User: The target is an IDEAL domain-containing protein from an unclassified Bacillus.

Target sequence: MFKSGDWIIDNNSGTFGTVSNVFVDGVTAHFGRRVVIRTFDQISLAPVEIPQEDLLAMQHLAVETGDLEWFCELGKRLGVDVHG

Starting nanobody, numbered sequentially: QVQLVESGGGLVQAGDSLRLSCAASGRTFSDYAMGWFRQALGKEREFVAVIRAKSGTTYYTDSVKGRFTISRDNAKNTVYLQMNSLKPEDTAVYYCARDPNPGDNIEFDLGDEEYWGQGTQVTVSS

Predicted starting complex, target first:
């Protein structure tokens, strides 16, 4: 089940985002500057082919330091590894 | 290409109600999801409510659930936000937004001014 703060993939576009609100049948999520509404069948939890804890730790540090560029790059690497 | 104009904001007391309106220009209003966001001073713009184009299904952020109701009148190209039991925490500039794409893949782009109104101030005093 999805929860606020989860990293997710939009199944259609393959892009990464984070969950902000959770509804009965879906979520709101941020994909960069876009705010989206998705039903649960439109999204997946971020895959863990790369150790997810390592990626999450790096993204947490990027958020704490305000490094939006690094945050976005980590999201791109998740997408590349997933599809690659 | 689309023009959105909010109205109905103002200064009210805690516990009061307000109804915001958002008039949209352009054809095919009924094909697009519409939403309300708000931005308090010093904070990022946050999601408040959305109404789907086809099904009319609504979603709300937790802090307004049960108090706010989004609705639309496709004949008038207008979306509404009925705000009941207002609290000082609801003080913000309220923005109307349109999904740039038709259909059920609801998306709002915070960086694309074309699909947002100019905002209406709601101030709730204790």
């Amino acid at each position: 089940m999805f929860k606020s703060g989860d990293w997710i993939i939009d199944n259609n576009s393959g892009t990464f985002g984070t969950v902000s609100n959770v509804f009965v049948d879906g979520v709101t999520a941020h994909f960069g500057r876009r705010v989206v509404i998705r039903t649960f069948d439109q999204i997946s939890l971020a895959p863990v082919e790369i150790p997810q804890e390592d990626l999450l730790a790096m993204q947490h540090l990027a958020v704490e330091t305000g490094d939006l560029e690094w945050f976005c790059e980590l999201g791109k690497r998740l997408g590349v590894d997933v599809h690659g | 290409q689309v023009q959105l104009v909010e109205s109905g904001g103002g200064l009210v007391q805690a516990g009061d109600s307000l109804r915001l309106s958002c008039a949209a220009s352009g054809r095919t209003f009924s094909d697009y999801a519409m939403g309300w966001f708000r931005q308090a001073l010093g904070k990022e713009r946050e999601f408040v409510a959305v109404i789907r184009a086809k099904s009319g299904t609504t979603y709300y952020t937790d802090s307004v659930k049960g108090r706010f109701t989004i609705s639309r009148d496709n004949a008038k190209n207008t979306v509404y936000l009925q705000m009941n039991s207002l609290k000082p925490e609801d003080t913000a500039v309220y923005y109307c937004a349109r999904d740039p794409n038709p259909g059920d893949n609801i998306e709002f782009d915070l960086g694309d001014e074309e699909y947002w109104g100019q905002g209406t101030q709601v101030t709730v005093s204790s």

Expert: The structures and binding effects discussed here, however plausible, are computed rather than measured.

User: What does Asp109Pro do? The nanobody's Asp109, in CDR3, only grazes target Arg33 and Arg34.

Expert: Computed binding goes up, and this variant becomes the working design. Proline grazes the same arginines, while the binder's Glu107 loses its packing on target Val36 and its salt bridge to Arg38. The contacts don't explain the gain, though proline may stiffen the loop.

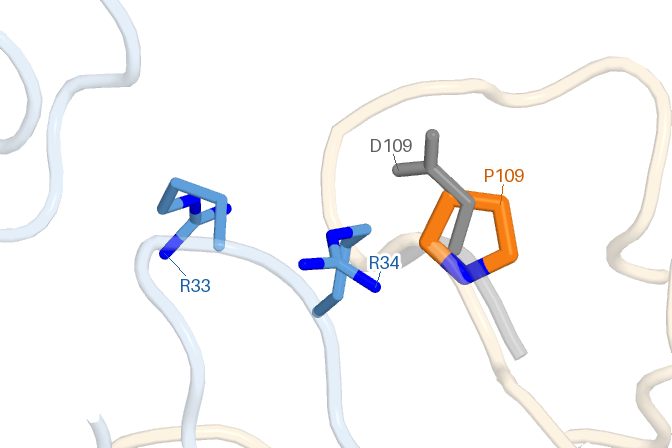
Asp109Pro beside target Arg33 and Arg34, with the old side chain gray, the new one orange and target residues blue. In every panel, a dashed line is a polar contact in that particular model; a bond that most other predictions lack is treated as absent in the text.

User: And Phe108Trp? Phe108 makes a backbone-to-backbone hydrogen bond with target Val35.

Expert: Computed binding drops sharply, and no reliable pose emerges. Tryptophan could make the same backbone bond, so its larger ring may simply not fit.

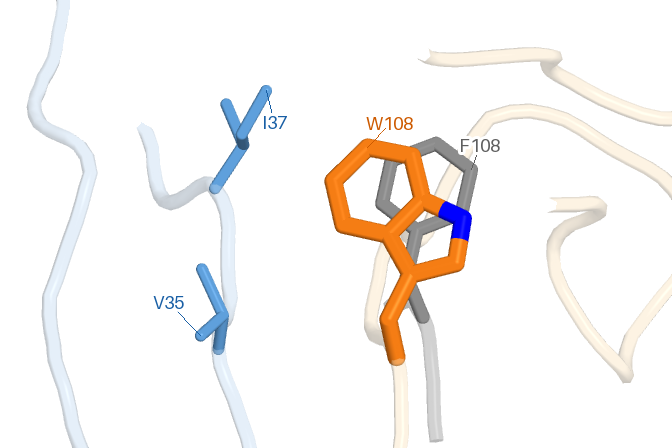
Phe108Trp with target Val35 and Ile37.

User: How about Phe108Asp, at that same position against target Val35?

Expert: This also sends computed binding far down, with no dependable pose. Since a larger ring and a small acid both do poorly, phenylalanine's shape and nonpolar character probably matter together.

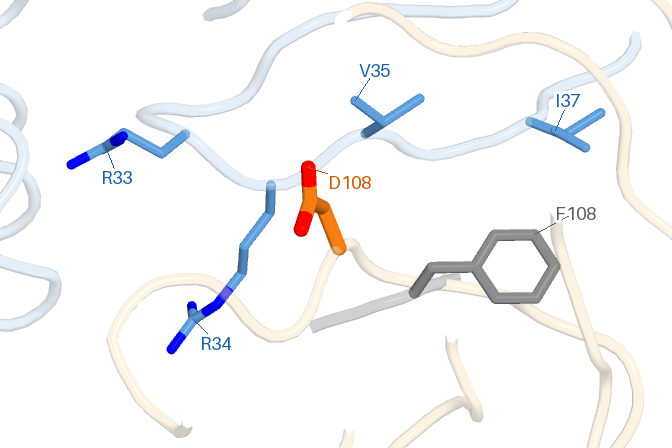
Phe108Asp with target Arg33, Arg34, Val35 and Ile37.

User: What about Asp31Leu/Pro100Ile/Pro109Asp? Asp31 in CDR1 and Pro100 in CDR3 have no steady target contact, and Pro109 brushes target Arg33 and Arg34.

Expert: Computed binding holds about level, so the working design stays. Asp109 forms salt bridges with both arginines, Ile100 grazes Arg34, Leu31 makes no steady contact, and Glu107 packs on target Val36 again. The extra charge pairs bring no net gain here.

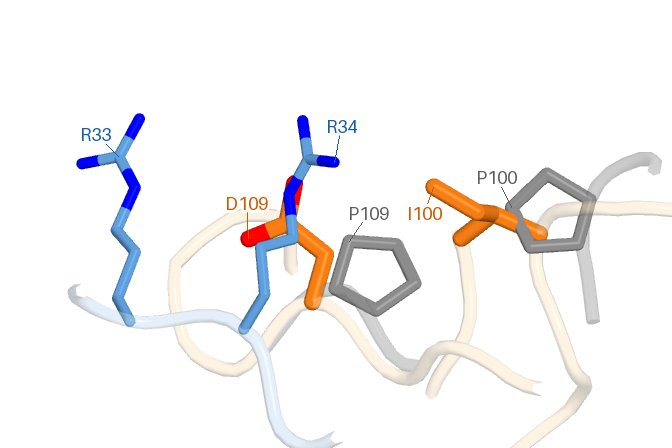
Pro109Asp and Pro100Ile with target Arg33 and Arg34.

User: Take Arg52Asn/Asn105Asp/Leu110His. Arg52 in CDR2 skims target Ile37 and Thr39, and Asn105 rests on Arg38 and hydrogen-bonds to Gln42. Leu110 pairs backbones with target Arg33 and packs against it and Val35.

Expert: There is a large fall in computed binding, and the pose is uncertain. Polar histidine may suit leucine's nonpolar contacts poorly, but any of the three mutations could be responsible.

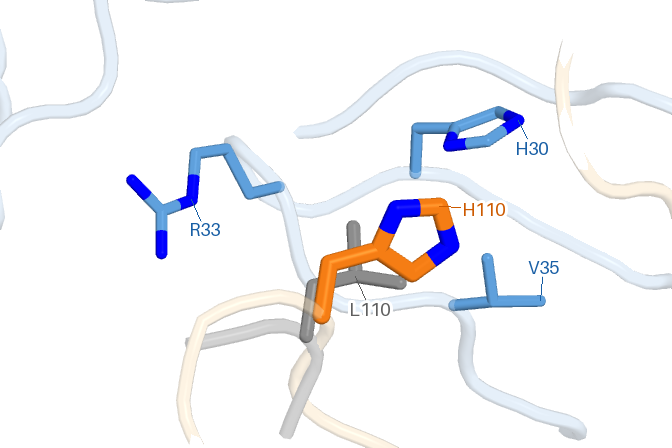
Leu110His with target His30, Arg33 and Val35.

User: What happens with Asp104Pro? Asp104 lightly touches target Ile37 and Gln42.

Expert: Computed binding is essentially unchanged, and the mutation is not kept. Proline makes no steady contact, which suggests the aspartate's light touches contribute little.

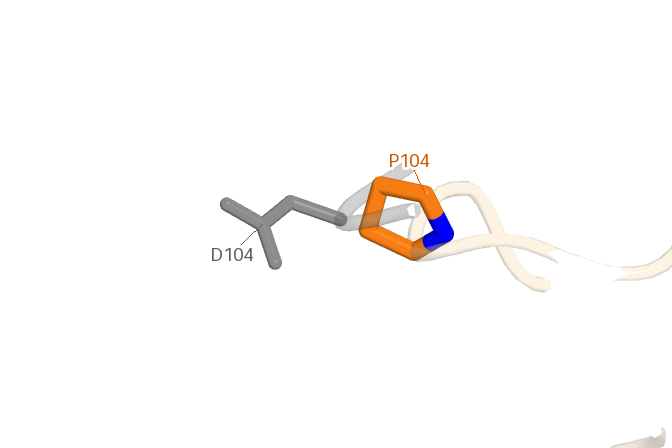
A close-up of Asp104Pro, with no target residue near enough to draw.

User: And Asp104Ser/Ile106Val/Pro109Ala? Asp104 and Pro109 only graze the target. Ile106 packs on target Ile37, pairs backbones with it, and hydrogen-bonds through its backbone to Arg38.

Expert: Down goes computed binding. Val106 keeps the same contacts, Ser104 has no steady ones, and Ala109 still grazes the arginines. Glu107 even regains target Val36 and Arg38. Valine may fill the space less well, or the loop may loosen, but the contacts don't settle it.

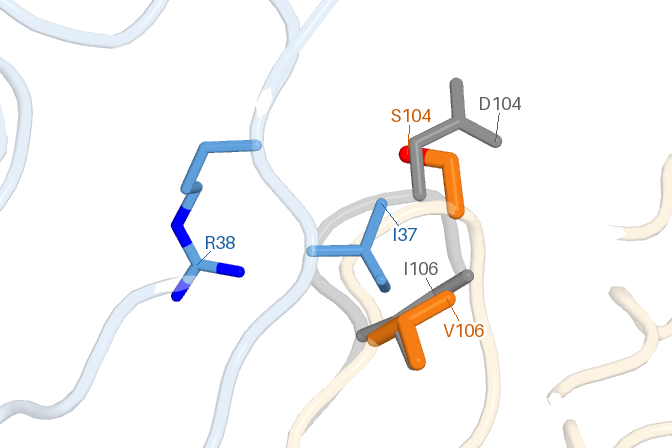
Ile106Val and Asp104Ser with target Ile37 and Arg38.

User: What of Thr28Asp/Asp31Leu/Pro109Asp? The binder's Thr28 and Asp31, both in CDR1, lack steady contacts, while Pro109 brushes target Arg33 and Arg34.

Expert: Computed binding declines. The CDR1 positions still make no steady contact, Asp109 packs on target Arg34 without a salt bridge, and Glu107 recovers Val36 and Arg38. The contacts offer no clear cause.

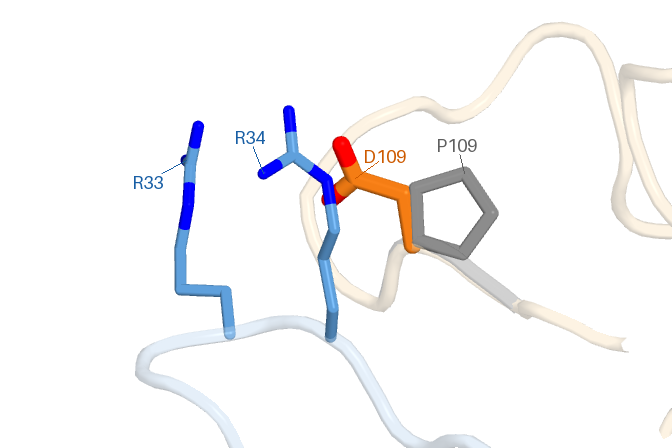
Pro109Asp with target Arg33 and Arg34.

User: How does Tyr59Ala fare? Tyr59, in CDR2, lies against target Phe23, Asp25 and Ile37 and hydrogen-bonds to Asp25.

Expert: It lowers computed binding. Alanine retains only the contact with Phe23. Tyrosine likely suits this mixed patch because its ring covers nonpolar side chains while its hydroxyl can reach the acid.

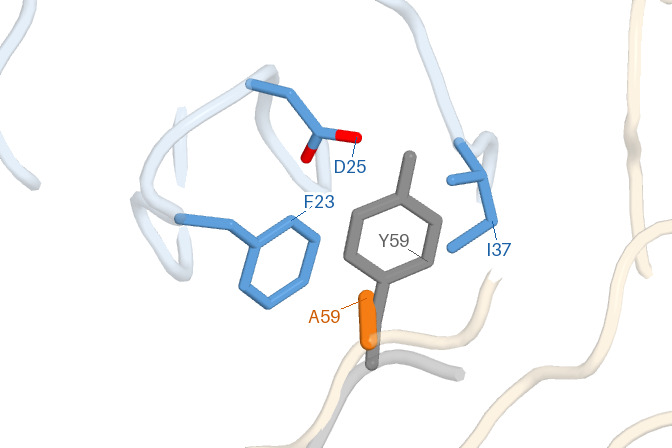
Tyr59Ala with target Phe23, Asp25 and Ile37.

User: Consider Asp104Asn/Glu107Ala/Leu110Ser. Asp104 grazes the target, Glu107 forms a salt bridge with target Arg34, and Leu110 sits on Arg33 and Val35.

Expert: Computed binding falls steeply, with no trustworthy pose. Position 104 tolerates proline, so losing the acid at 107 or the nonpolar bulk at 110 seems the likelier cause.

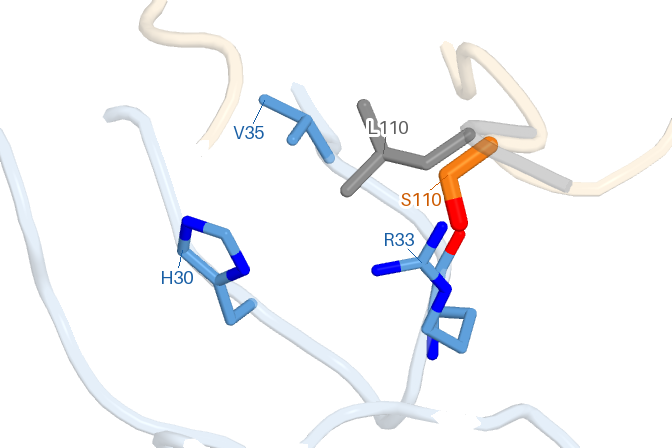
Leu110Ser laid onto the working design's pose, with target His30, Arg33 and Val35.

User: And Tyr59Val/Glu107Val/Leu110Trp? Tyr59 covers target Phe23, Asp25 and Ile37, Glu107 pairs with Arg34, and Leu110 contacts Arg33 and Val35.

Expert: Computed binding ends up far lower, and no pose is well supported. The variant removes a ring and a charge while adding bulk at 110, and these effects cannot be separated.

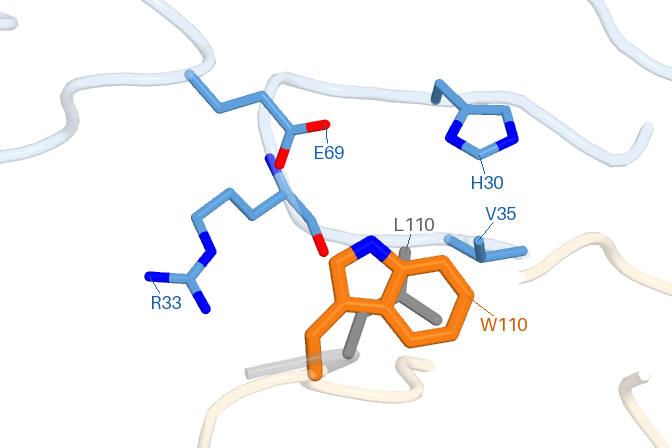
Leu110Trp with target His30, Arg33, Val35 and Glu69.

User: What about Ile106Tyr alone? Ile106 packs on target Ile37 and makes backbone hydrogen bonds to Ile37 and Arg38.

Expert: That one mutation takes computed binding a long way down and leaves the pose unresolved. A large, polar-tipped ring probably fits badly where the two backbones run close together.

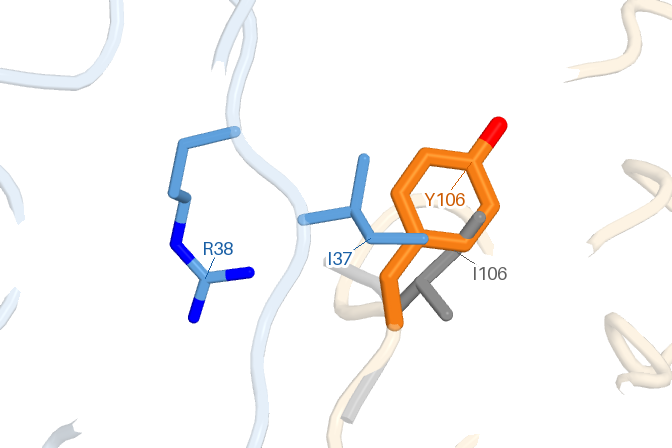
Ile106Tyr with target Ile37 and Arg38.

User: What does Pro100Ile/Pro102Ser/Glu107Asp do? Neither CDR3 proline has a steady contact, and Glu107 has its salt bridge to target Arg34.

Expert: Computed binding rises, and all three mutations enter the working design. Asp107 forms salt bridges with target Arg34 and Arg38 and packs on Arg34 and Val36, while the binder's Phe108 now packs on Ile37. Ile100 and Ser102 make no steady contact. The shorter acid may sit better between the arginines, but replacing the prolines could also reshape the loop.

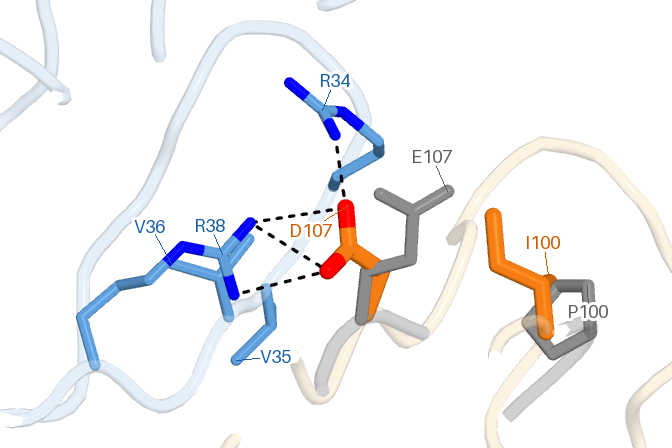
Glu107Asp and Pro100Ile with target Arg34, Val35, Val36 and Arg38.

User: And Thr57Ile/Pro109Asp/Glu114Ala? Thr57 in CDR2 and Glu114 in CDR3 have no steady contact, and Pro109 skims target Arg33 and Arg34.

Expert: Computed binding barely moves, so nothing is carried forward. Asp109 makes a salt bridge to target Arg33 and packs on Arg34, while Ile57 and Ala114 stay uninvolved. An exposed charge pair may add little, since water competes for both partners.

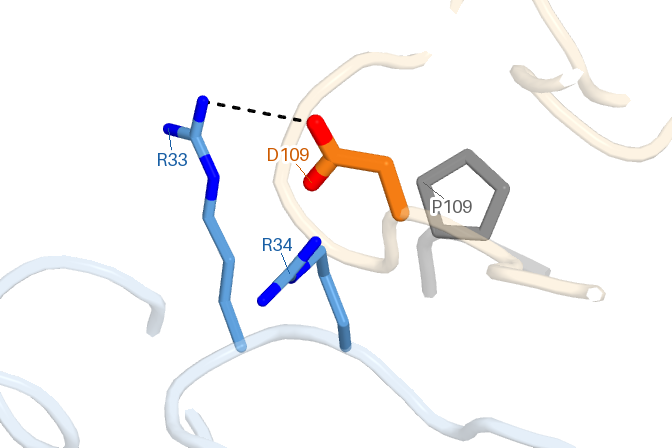
Pro109Asp with target Arg33 and Arg34.

User: How about Tyr59His/Ile106Trp/Leu110Tyr? Tyr59 lies on target Phe23, Asp25 and Ile37, Ile106 on Ile37, and Leu110 on Arg33 and Val35.

Expert: The drop in computed binding is large, with no credible pose. Tryptophan at 106 may crowd the site, as tyrosine seems to, though the other two mutations could contribute.

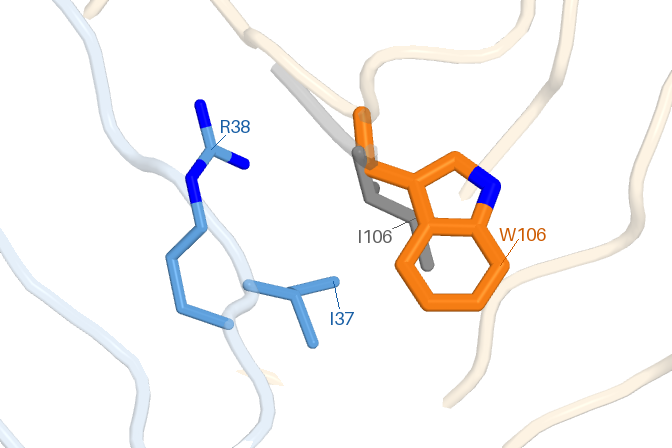
Ile106Trp with target Ile37 and Arg38.

User: What happens with Arg52Asn/Phe108Pro/Gly111Ser? Arg52 grazes target Ile37 and Thr39, and Gly111 grazes Arg33. Phe108 pairs backbones with target Val35 and packs on Ile37.

Expert: Computed binding goes down heavily, and the pose shifts. Pro108 makes a backbone hydrogen bond to target Arg34 instead, and Asn52 and Ser111 have no steady contact. The binder's Phe37 leaves target Val35, and Tyr59 loses Phe23 and its bond to Asp25. New contacts, including Tyr59 on target Thr39, don't compensate. Proline lacks both the ring of phenylalanine and a backbone NH, so it plausibly disrupts the pairing, though it is not tested alone.

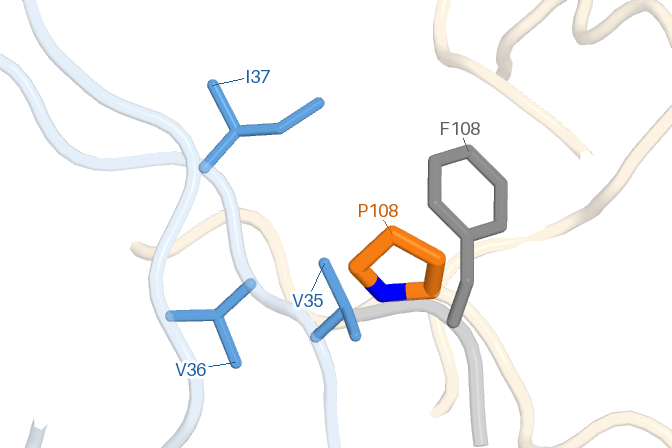
Phe108Pro with target Val35, Val36 and Ile37.

User: And Arg52Ile/Ile106Lys/Leu110Glu? Arg52 brushes target Ile37 and Thr39. Ile106 and Leu110 pair backbones with target Ile37 and Arg33, and pack on those residues, with Leu110 also on Val35.

Expert: Computed binding sinks a great deal. Ile52 has no steady contact, and Lys106 keeps isoleucine's contacts. Glu110 retains the backbone bond but loses the packing and lies near target Glu69. Lost packing and like-charge repulsion are plausible causes, as is lysine's charge beside target Arg38.

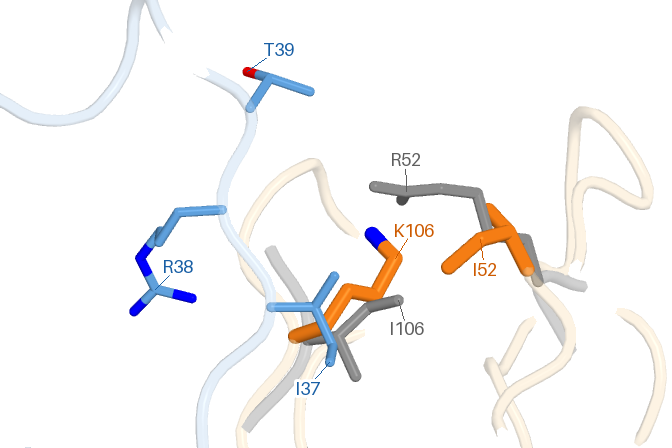
Ile106Lys and Arg52Ile with target Ile37, Arg38 and Thr39.

User: Which design comes out best, and what does this target want?

Expert: The best carries Pro100Ile/Pro102Ser/Glu107Asp/Asp109Pro. Its computed binding is far above the start's, with moderate confidence in the predicted interface.

Final sequence: QVQLVESGGGLVQAGDSLRLSCAASGRTFSDYAMGWFRQALGKEREFVAVIRAKSGTTYYTDSVKGRFTISRDNAKNTVYLQMNSLKPEDTAVYYCARDINSGDNIDFPLGDEEYWGQGTQVTVSS

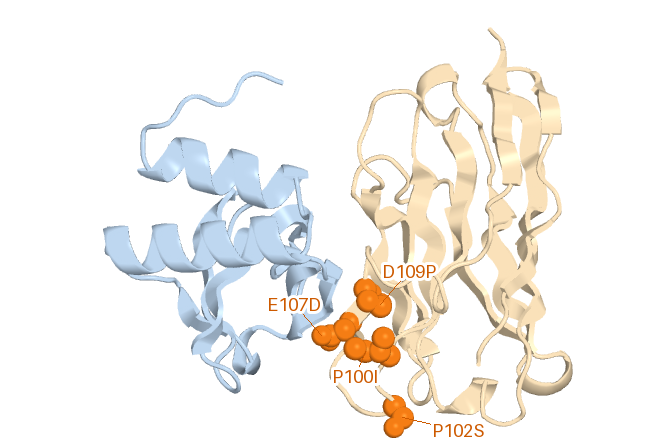
The whole final complex, with the target pale blue, the binder pale orange and side chains that differ from the start as orange spheres.

The predictions favor a CDR3 that pairs its backbone with the target's strand, with binder positions 106, 108 and 110 bonded to target Ile37, Val35 and Arg33. They prefer isoleucine at 106, phenylalanine at 108 and leucine at 110, although 110 is only ever changed alongside other positions. Between these, Asp107 meets target Arg34 and Arg38. Proline suits 109, where salt bridges show no clear benefit.

Nearby, the binder's Tyr59 supplies a ring for target Phe23 and Ile37 and a hydrogen bond to Asp25. Its nonpolar Phe37, Phe47 and Val50 extend the packing, while Asn105 and Thr61 hydrogen-bond to target Gln42 and Asn21.

The predictions argue against larger rings at 106 or 108, an acid or proline at 108, and trimming Tyr59. Less firmly, they disfavor removing the acid at 107 or placing one at 110, near target Glu69.